# Minibinder variants against a haloacid dehalogenase

The target was a haloacid dehalogenase from Alphaproteobacteria.

Target sequence: MRLDDYDAILCDLDGCLISGTTVLPGAKDVLDAAGERLVILSNNSTDTPETLSCRLQAMELRVPPERIVLAGTAALDHLVAFPDARICLYGSEVLRDYAQELGLTLTRAAPTHVVLTRDETYGYAQLRETLGLIASGAQLVVANPDVSHPGPDGTPVPETGSLLSAILSVHPELPYVIIGKPEPGLYRNALTRFKDGVGRVLAIGDNPRTDAEGAARLGFDFALVGPDTGIWRGLERFLRERAG

Starting minibinder sequence: MSYDELRRALRRIFDRLFEEYVGGRRIPHRERVFEAMFYEYIEGRGRSIAEFVRRVKRYLERLARRRR

This is the structural model for those sequences.
């Protein structure tokens, strides 16, 4: 597998390029070799492409916002195409500011949509409010399905999917839309960053459930990477060997 | 029509509508707005130029009410 064989490379961030504030081995080399063919494709639902680009720059990784696609902002971008939407957003202040900059109508009064993202302030009151809004006809849009991620001490940190699970415990058959991986929409959204149609696509990720499944649904080639899989050296070998 | 031809055609329509409504002023997320509208067109059930135009116009009308 060679990076030069692909027109587009859709790369996960956490566990592939960085871990927390640490740049992982080979990350700079992959970014340098792929150049503008690489788009970061992440289920992150707390940042914007701009805030994430700034954080990466502080880690000496140069990725412009145009080459970053995130489930949280994609959920809000999705609603731009529905200009009559009125949105109750559960999310970070960063995402709230972004929604306002987009010109989305944010309201808690009779919204047409509830957008659920990773919201650390989401508790009993928000759950009760959400259930009432859904009962009144609001459509539920979920940024990402991830239920948890490992915290600094290894204990689970809740993700958007845990909040969704609380809602589904009351309404187990509630229809909702998931924006993030493994749903194909986020991958196709990332491909719109290329002005021309792309032929061969490589997806790179460390998560068999979101990254590998998403790529498989679309028929993209996939590289599973990360310390626990033993294929991390595969990416380094791939870069060293180059096309030829 | 190829993907590339379609994207260029819809981009020209989008740009014309933006110029008519905002007079060429810089809009910080204009490219993302185009991509959202284009994505909805290619993934939507009814691929209709009229519907694309309607969505863009409606967005611009709401944007004009909130620009300050």
């Amino acid at each position: 597998m060679r990076l030069d064989d692909y027109d587009a490379i859709l790369c996960d961030l956490d566990g592939c390029l960085i871990s927390g504030t640490t740049v992982l081995p080979g990350a700079k080399d992959v970014l340098d070799a792929a150049g503008e063919r690489l788009v970061i494709l992440s289920n992150n639902s707390t940042d914007t492409p701009e805030t994430l680009s700034c954080r990466l720059q502080a880690m000496e990784l140069r990725v412009p916002p145009e080459r970053i696609v995130l489930a949280g902002t994609a959920a809000l971008d999705h609603l731009v195409a529905f200009p009559d939407a009125r949105i109750c957003l559960y999310g970070s202040e960063v995402l709230r500011d972004y929604a306002q900059e987009l010109g989305l109508t944010l309201t808690r009064a009779a919204p047409t949509h509830v957008v659920l993202t990773r919201d650390e302030t989401y508790g009993y009151a928000q759950l009760r409010e959400t259930l009432g809004l859904i009962a009144s006809g609001a459509q539920l849009v979920v940024a990402n399905p991830d239920v948890s991620h490992p915290g600094p001490d290894g204990t689970p940190v809740p993700e958007t999917g845990s909040l969704l699970s609380a809602i589904l415990s009351v309404h187990p058959e509630l229809p909702y839309v998931i924006i993030g991986k493994p749903e194909p929409g986020l991958y196709r959204n990332a491909l719109t960053r290329f002005k021309d149609g792309v032929g061969r696509v490589l997806a790179i990720g460390d998560n068999p459930r979101t990254d590998a499944e998403g790529a498989a649904r679309l028929g993209f080639d996939f590289a599973l990477v990360g310390p626990d899989t033993g294929i991390w050296r595969g990416l380094e070998r791939f870069l060293r060997e180059r096309a030829g | 029509m190829s993907y590339d031809e379609l994207r260029r055609a819809l981009r020209r329509i989008f740009d014309r509508l933006f110029e008519e409504y905002v007079g060429g002023r810089r809009i910080p997320h204009r490219e993302r707005v185009f991509e959202a509208m284009f994505y909805e067109y290619i993934e939507g059930r009814g691929r209709s130029i009229a519907e694309f135009v309607r969505r863009v116009k409606r967005y611009l009308e709401r944007l004009a009410r909130r620009r300050r």

All structures and binding effects described here were predicted by computation rather than measured.

## The second helix and the loop before it

The first round examined R to M at position 32, in the binder's second helix, where the arginine lay against target P49 and Y98 and formed a salt bridge with E50. Predicted binding was greatly diminished, and the starting design remained the parent sequence. The variant could not be placed reliably on the target, so its contacts were unknown. Losing the charge that paired with E50 was a plausible cause.

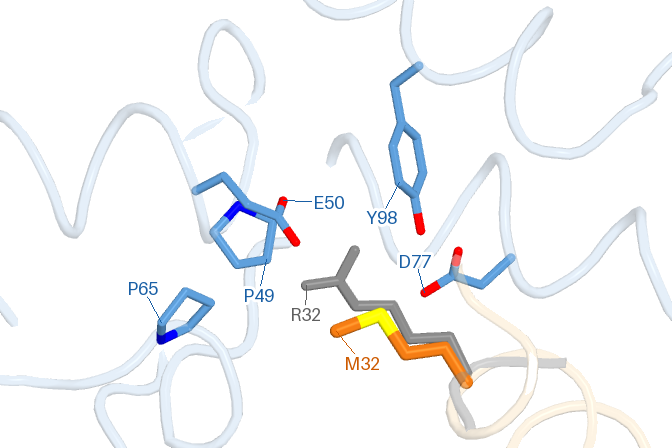
R to M at position 32, laid onto the earlier design's pose, with the old side chain gray, the new one orange, and target P49, E50, P65, D77 and Y98 blue. The close-ups each come from a single predicted structure, whose polar contacts are dashed; the text follows the consensus of the predictions, so the two can differ.

Next came Y to F at position 39, further along that helix. The tyrosine rested against target G185, R188 and N189 and hydrogen-bonded to the G185 backbone. With the parent sequence as the baseline, the mutation raised predicted affinity sharply and was carried forward. Phenylalanine kept the packing without the hydrogen bond, while binder E40 traded contact with target F82 for a hydrogen bond to H78. The hydroxyl may have cost more to strip of water than its bond repaid.

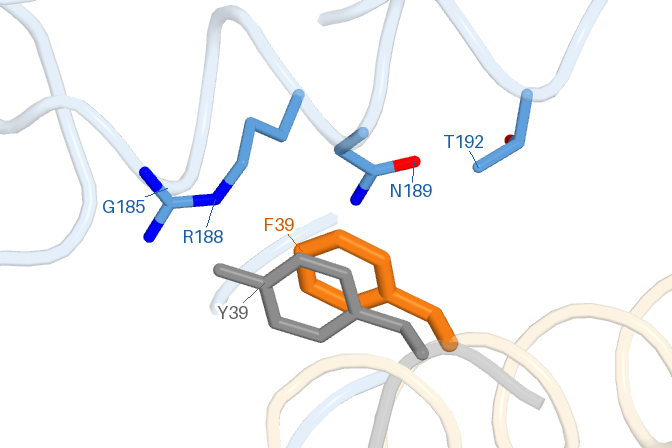
Y to F at position 39, with target G185, R188, N189 and T192.

The third round made I to L at position 27, a loop residue with no consistent target contact. Computationally, this binder bound far more favorably than the parent sequence and took its place. The leucine only grazed target E101. Elsewhere, contacts seen in the starting design returned: binder Y3 with target G197, binder R7 with target K195, and the salt bridge from binder E35 to target R193. The leucine's own contact did not explain so large a gain, though a reshaped loop might have seated the helices better.

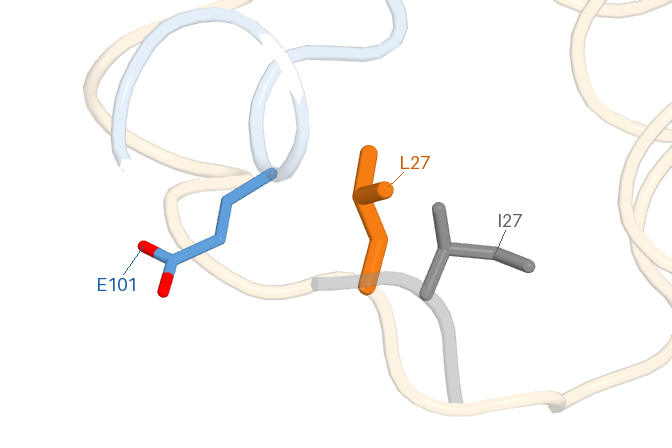
I to L at position 27, with target E101.

The fourth round put back the hydroxyl with F to Y at position 39, where phenylalanine now touched target G185, R188, N189 and T192. Assessed against the target, the variant showed a large loss in predicted affinity, so F39 stayed. Tyrosine recovered its hydrogen bond to the G185 backbone but gave up packing against G185 and T192, and binder Y3 and D4 lost contact with target G197. With either residue at position 27, the site appeared to prefer a plain ring.

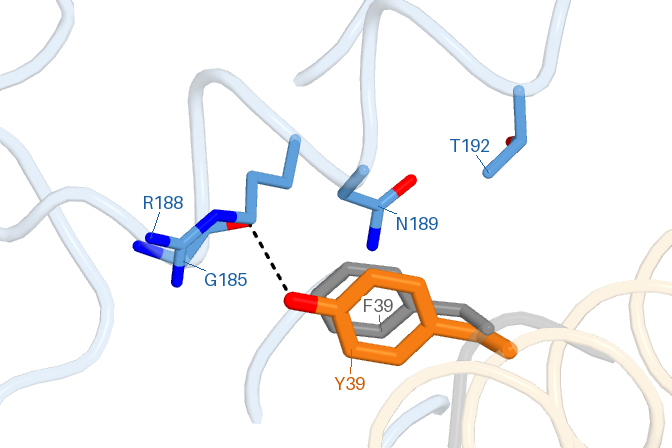
F to Y at position 39, with target G185, R188, N189 and T192.

Back in the loop, H to S at position 29 replaced a histidine that lay against target Y98, E101 and L102 and hydrogen-bonded to E101. Modeling suggested that the binder lost affinity, and the histidine was kept. Serine still touched E101 and L102 and bonded to the E101 backbone, but it no longer reached Y98. A small polar group probably could not cover the surface that the ring had.

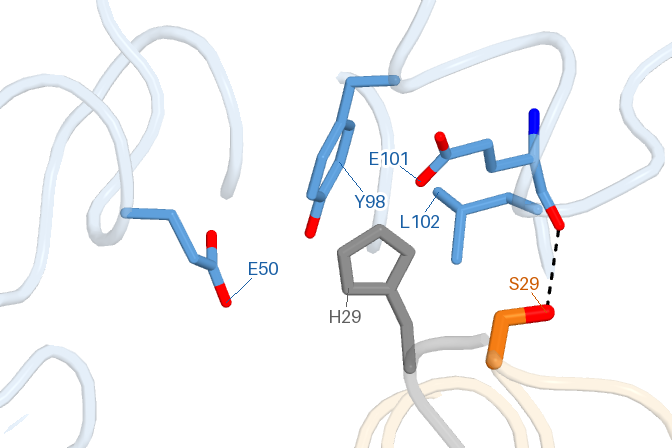
H to S at position 29, with target E50, Y98, E101 and L102.

## The third helix and the patch around target V80

In the binder's third helix, R to L at position 66 removed an arginine that touched target G103 and hydrogen-bonded to its backbone. With leucine in place, the design was predicted to bind neither appreciably more tightly nor more weakly, and the parent sequence stood. Leucine kept the contact with G103, which suggested that the hydrogen bond to this target loop contributed little.

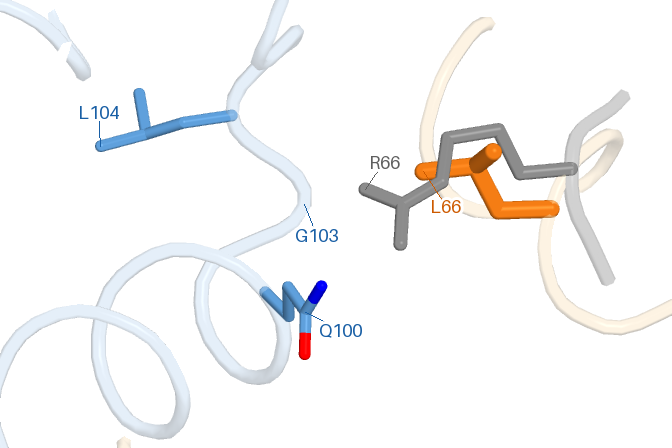
R to L at position 66, with target Q100, G103 and L104.

The seventh round examined A to N at position 36, where the second helix set a methyl group against target D77 and V80. Predicted binding was diminished, and the mutation was not kept. Asparagine touched D77 and bonded to its backbone, but both it and binder V33 lost contact with target V80. The larger, polar side chain probably disturbed a close fit between helices.

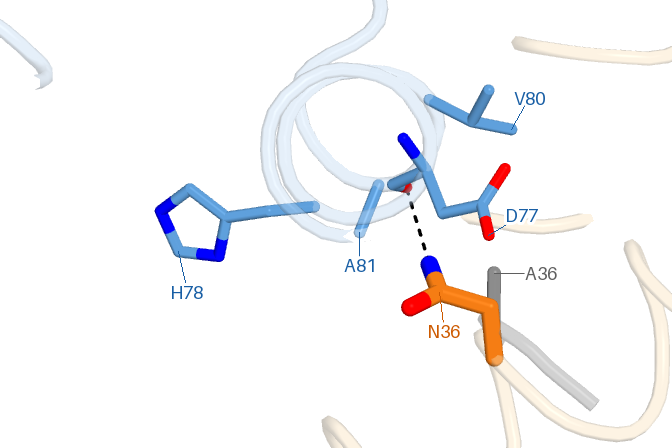
A to N at position 36, with target D77, H78, V80 and A81.

The following round tried R to M at position 55, in the third helix, where the arginine only brushed target A81, F82 and P83. Relative to the parent sequence, the mutation lowered predicted affinity, so R55 remained. Methionine settled against A81, but binder M37 lost that same contact, and binder V33 and E40 lost their packing against target V80 and H78, respectively. The new contact seemed to come at the second helix's expense.

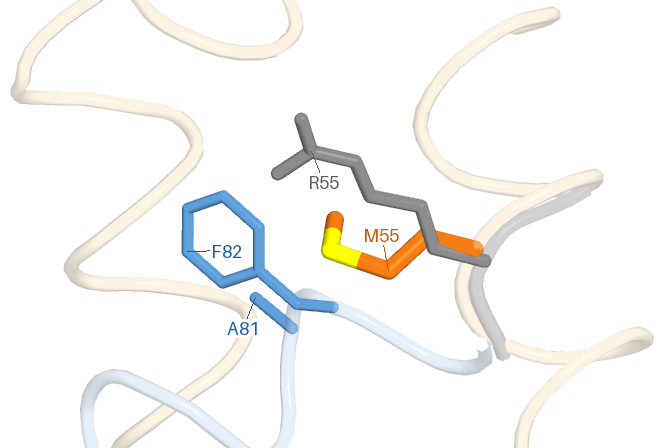
R to M at position 55, with target A81 and F82.

V to Y at position 33 enlarged a second-helix residue that sat against target V80. Computationally, the variant bound much less favorably than the parent sequence and was set aside. Tyrosine left V80 to lie against target L102 and hydrogen-bond to the backbones of E101 and L102. Meanwhile, binder E35 lost its salt bridge to target R193, and binder F39 its contact with target T192. The ring was probably too large to fit without shifting the helix.

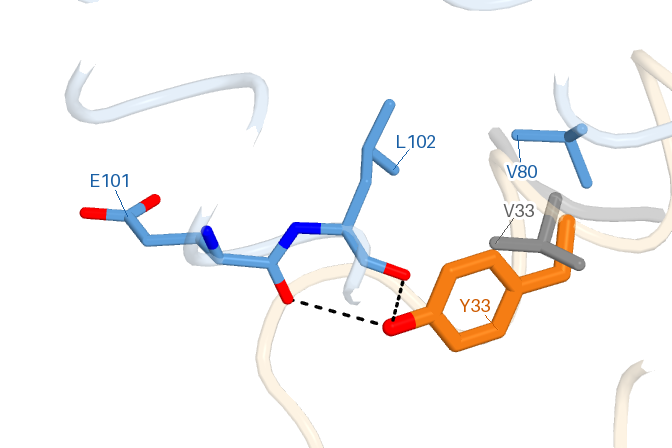
V to Y at position 33, with target V80, E101 and L102.

A to K at position 36 put a long, positive side chain where alanine met target D77 and V80. Modeled against the target, this variant showed a large loss in affinity, and alanine stayed. No trustworthy arrangement of the complex emerged, so there were no contacts to interpret. Lysine might look like a natural partner for D77, but the site probably had no room for it.

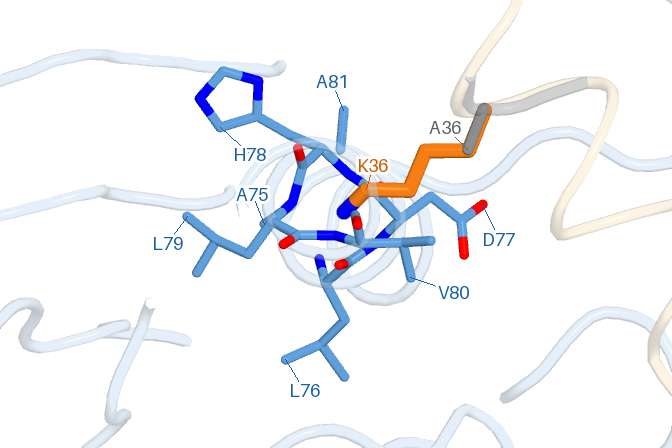
A to K at position 36, laid onto the earlier design's pose, with target residues A75 through A81.

A to H at position 36 then placed a ring at the same contact with target D77 and V80. Modeling indicated a steep fall in affinity, leaving the parent sequence unchanged. Like asparagine, histidine touched D77 and bonded to its backbone while losing V80. Binder V33 and M37 also came away from target V80 and A81, respectively, and binder E40 lost its hydrogen bond to target H78. All the replacements at this position were consistent with a gap that suited only a small residue.

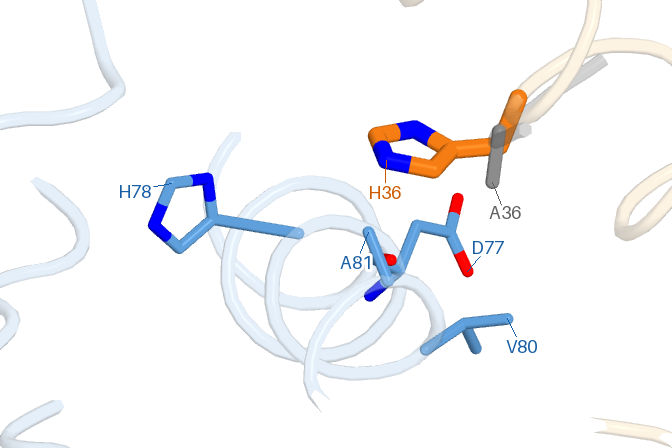
A to H at position 36, with target D77, H78, V80 and A81.

## The first helix and the face of the second

In the first helix, Y to L at position 3 replaced a ring that leaned on target D196 and G197. Once leucine was introduced, the design was expected to bind about as tightly as before, and the mutation was not adopted. Leucine made only glancing contact with target K195, and binder D4 shifted from target D196 and G197 to K195. This loop of the target appeared to tolerate more than one arrangement.

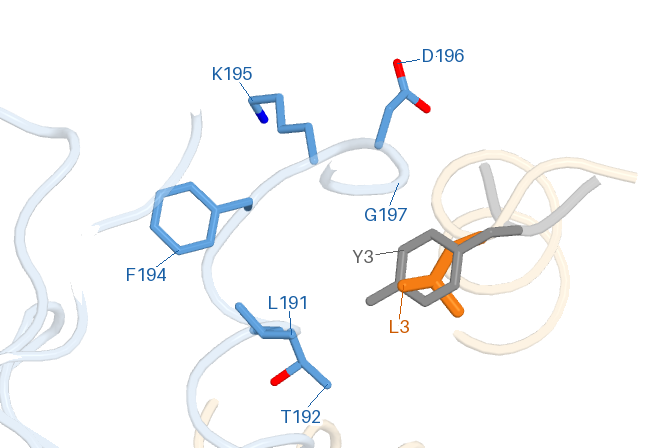
Y to L at position 3, with target residues including K195, D196 and G197.

The thirteenth round examined V to L at position 33, lengthening the side chain that met target V80. Predicted binding was greatly diminished, and valine was retained. Leucine kept V80 and also reached target L102, yet binder Y3 and D4 lost contact with target G197, and binder R7 with target K195. The local contacts did not explain the loss. As with tyrosine, extra bulk here may have shifted the binder and loosened distant parts of the interface.

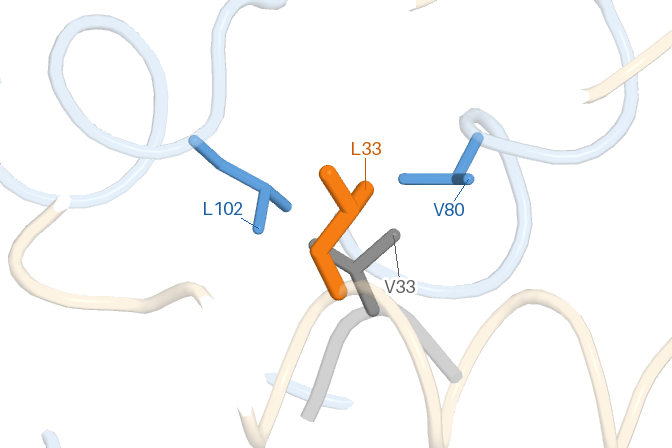
V to L at position 33, with target V80 and L102.

E to S at position 40 shortened a second-helix residue that touched target H78 and A81 and hydrogen-bonded to H78. The mutation kept predicted affinity near the baseline of the parent sequence, which stayed as it was. Serine only skimmed A81, while binder P28 and R32 picked up contacts with target E101 and L102, respectively, and some others lapsed. Either the bond to H78 was worth little or the rearrangement offset its loss.

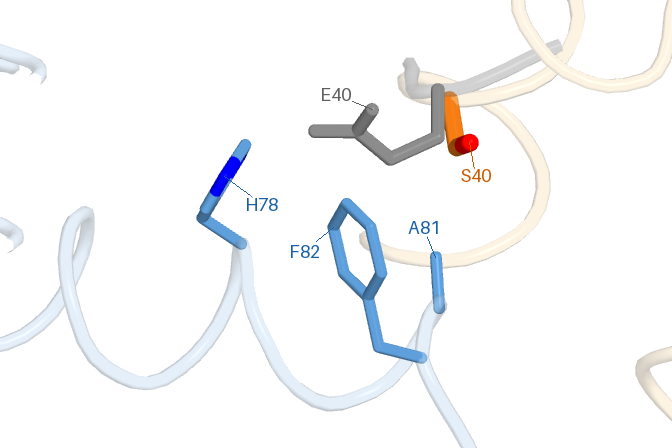
E to S at position 40, with target H78, A81 and F82.

A turn further along, E to A at position 43 removed a glutamate that lay against target R188 and formed a salt bridge with it. Computationally, this binder bound far less favorably than the parent sequence, so E43 was kept. Alanine made no lasting contact with the target, and little changed elsewhere. The lost pairing with R188, in both charge and packing, was the likeliest cause.

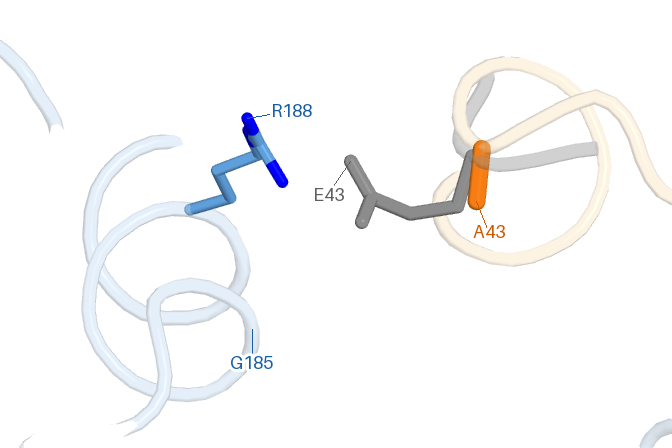
E to A at position 43, with target G185 and R188.

F to R at position 39 exchanged the ring against target G185, R188, N189 and T192 for a flexible, positive side chain. Assessed against the target, the variant showed a large loss in predicted affinity and was not kept. The binder adopted a different pose, in which the arginine had no stable target partner. Lost ring packing and repulsion from R188 probably both contributed, in keeping with a site that preferred a nonpolar group.

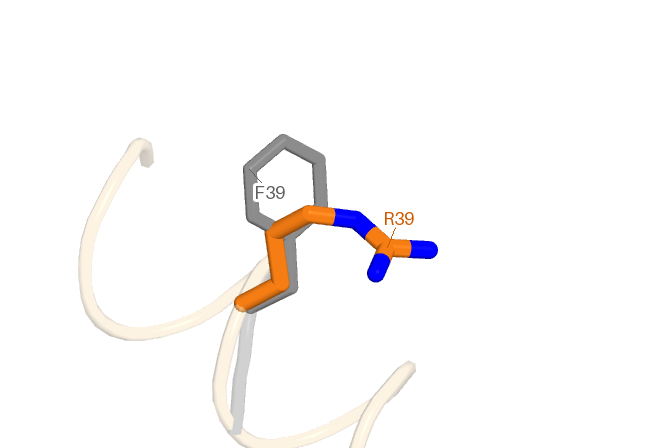
F to R at position 39, with the old binder laid onto the new pose.

## The whole interface

The best design was the parent sequence established in the third round, carrying Y to F at position 39 and I to L at position 27. It was predicted to bind far better than the starting design, and its interface was modeled with confidence.

Final sequence: MSYDELRRALRRIFDRLFEEYVGGRRLPHRERVFEAMFFEYIEGRGRSIAEFVRRVKRYLERLARRRR

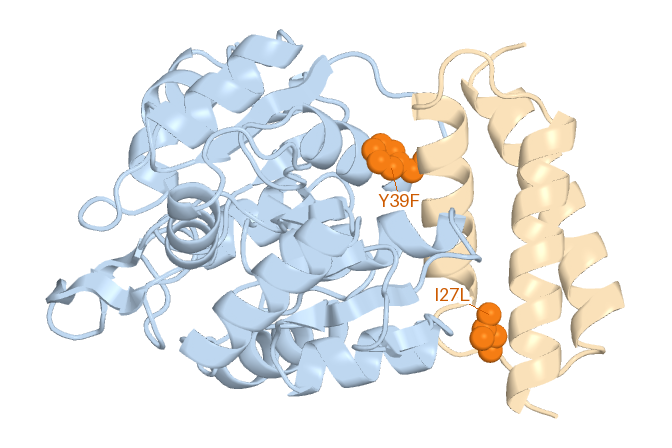
The final complex, with the target pale blue, the binder pale orange, and the changed side chains L27 and F39 as orange spheres.

The predictions favored a binder anchored by its second helix. That helix did best with phenylalanine at position 39, against target G185, R188, N189 and T192, and with complementary charges on either side: binder R32 facing target E50, and binder E43 facing target R188. Near target D77 and V80, it needed small nonpolar side chains, alanine at position 36 and valine at position 33. In the preceding loop, histidine was favored over serine at position 29, and leucine over isoleucine at position 27. Binder L27 and R55 both mattered despite little direct contact, whereas positions 3, 40 and 66 each tolerated the one replacement tried.

The predictions argued against added bulk at positions 33 and 36, a hydroxyl or positive charge at position 39, and removing the charged side chains at positions 32 and 43. On this target, a new backbone hydrogen bond was repeatedly predicted to be a poor trade for close nonpolar packing.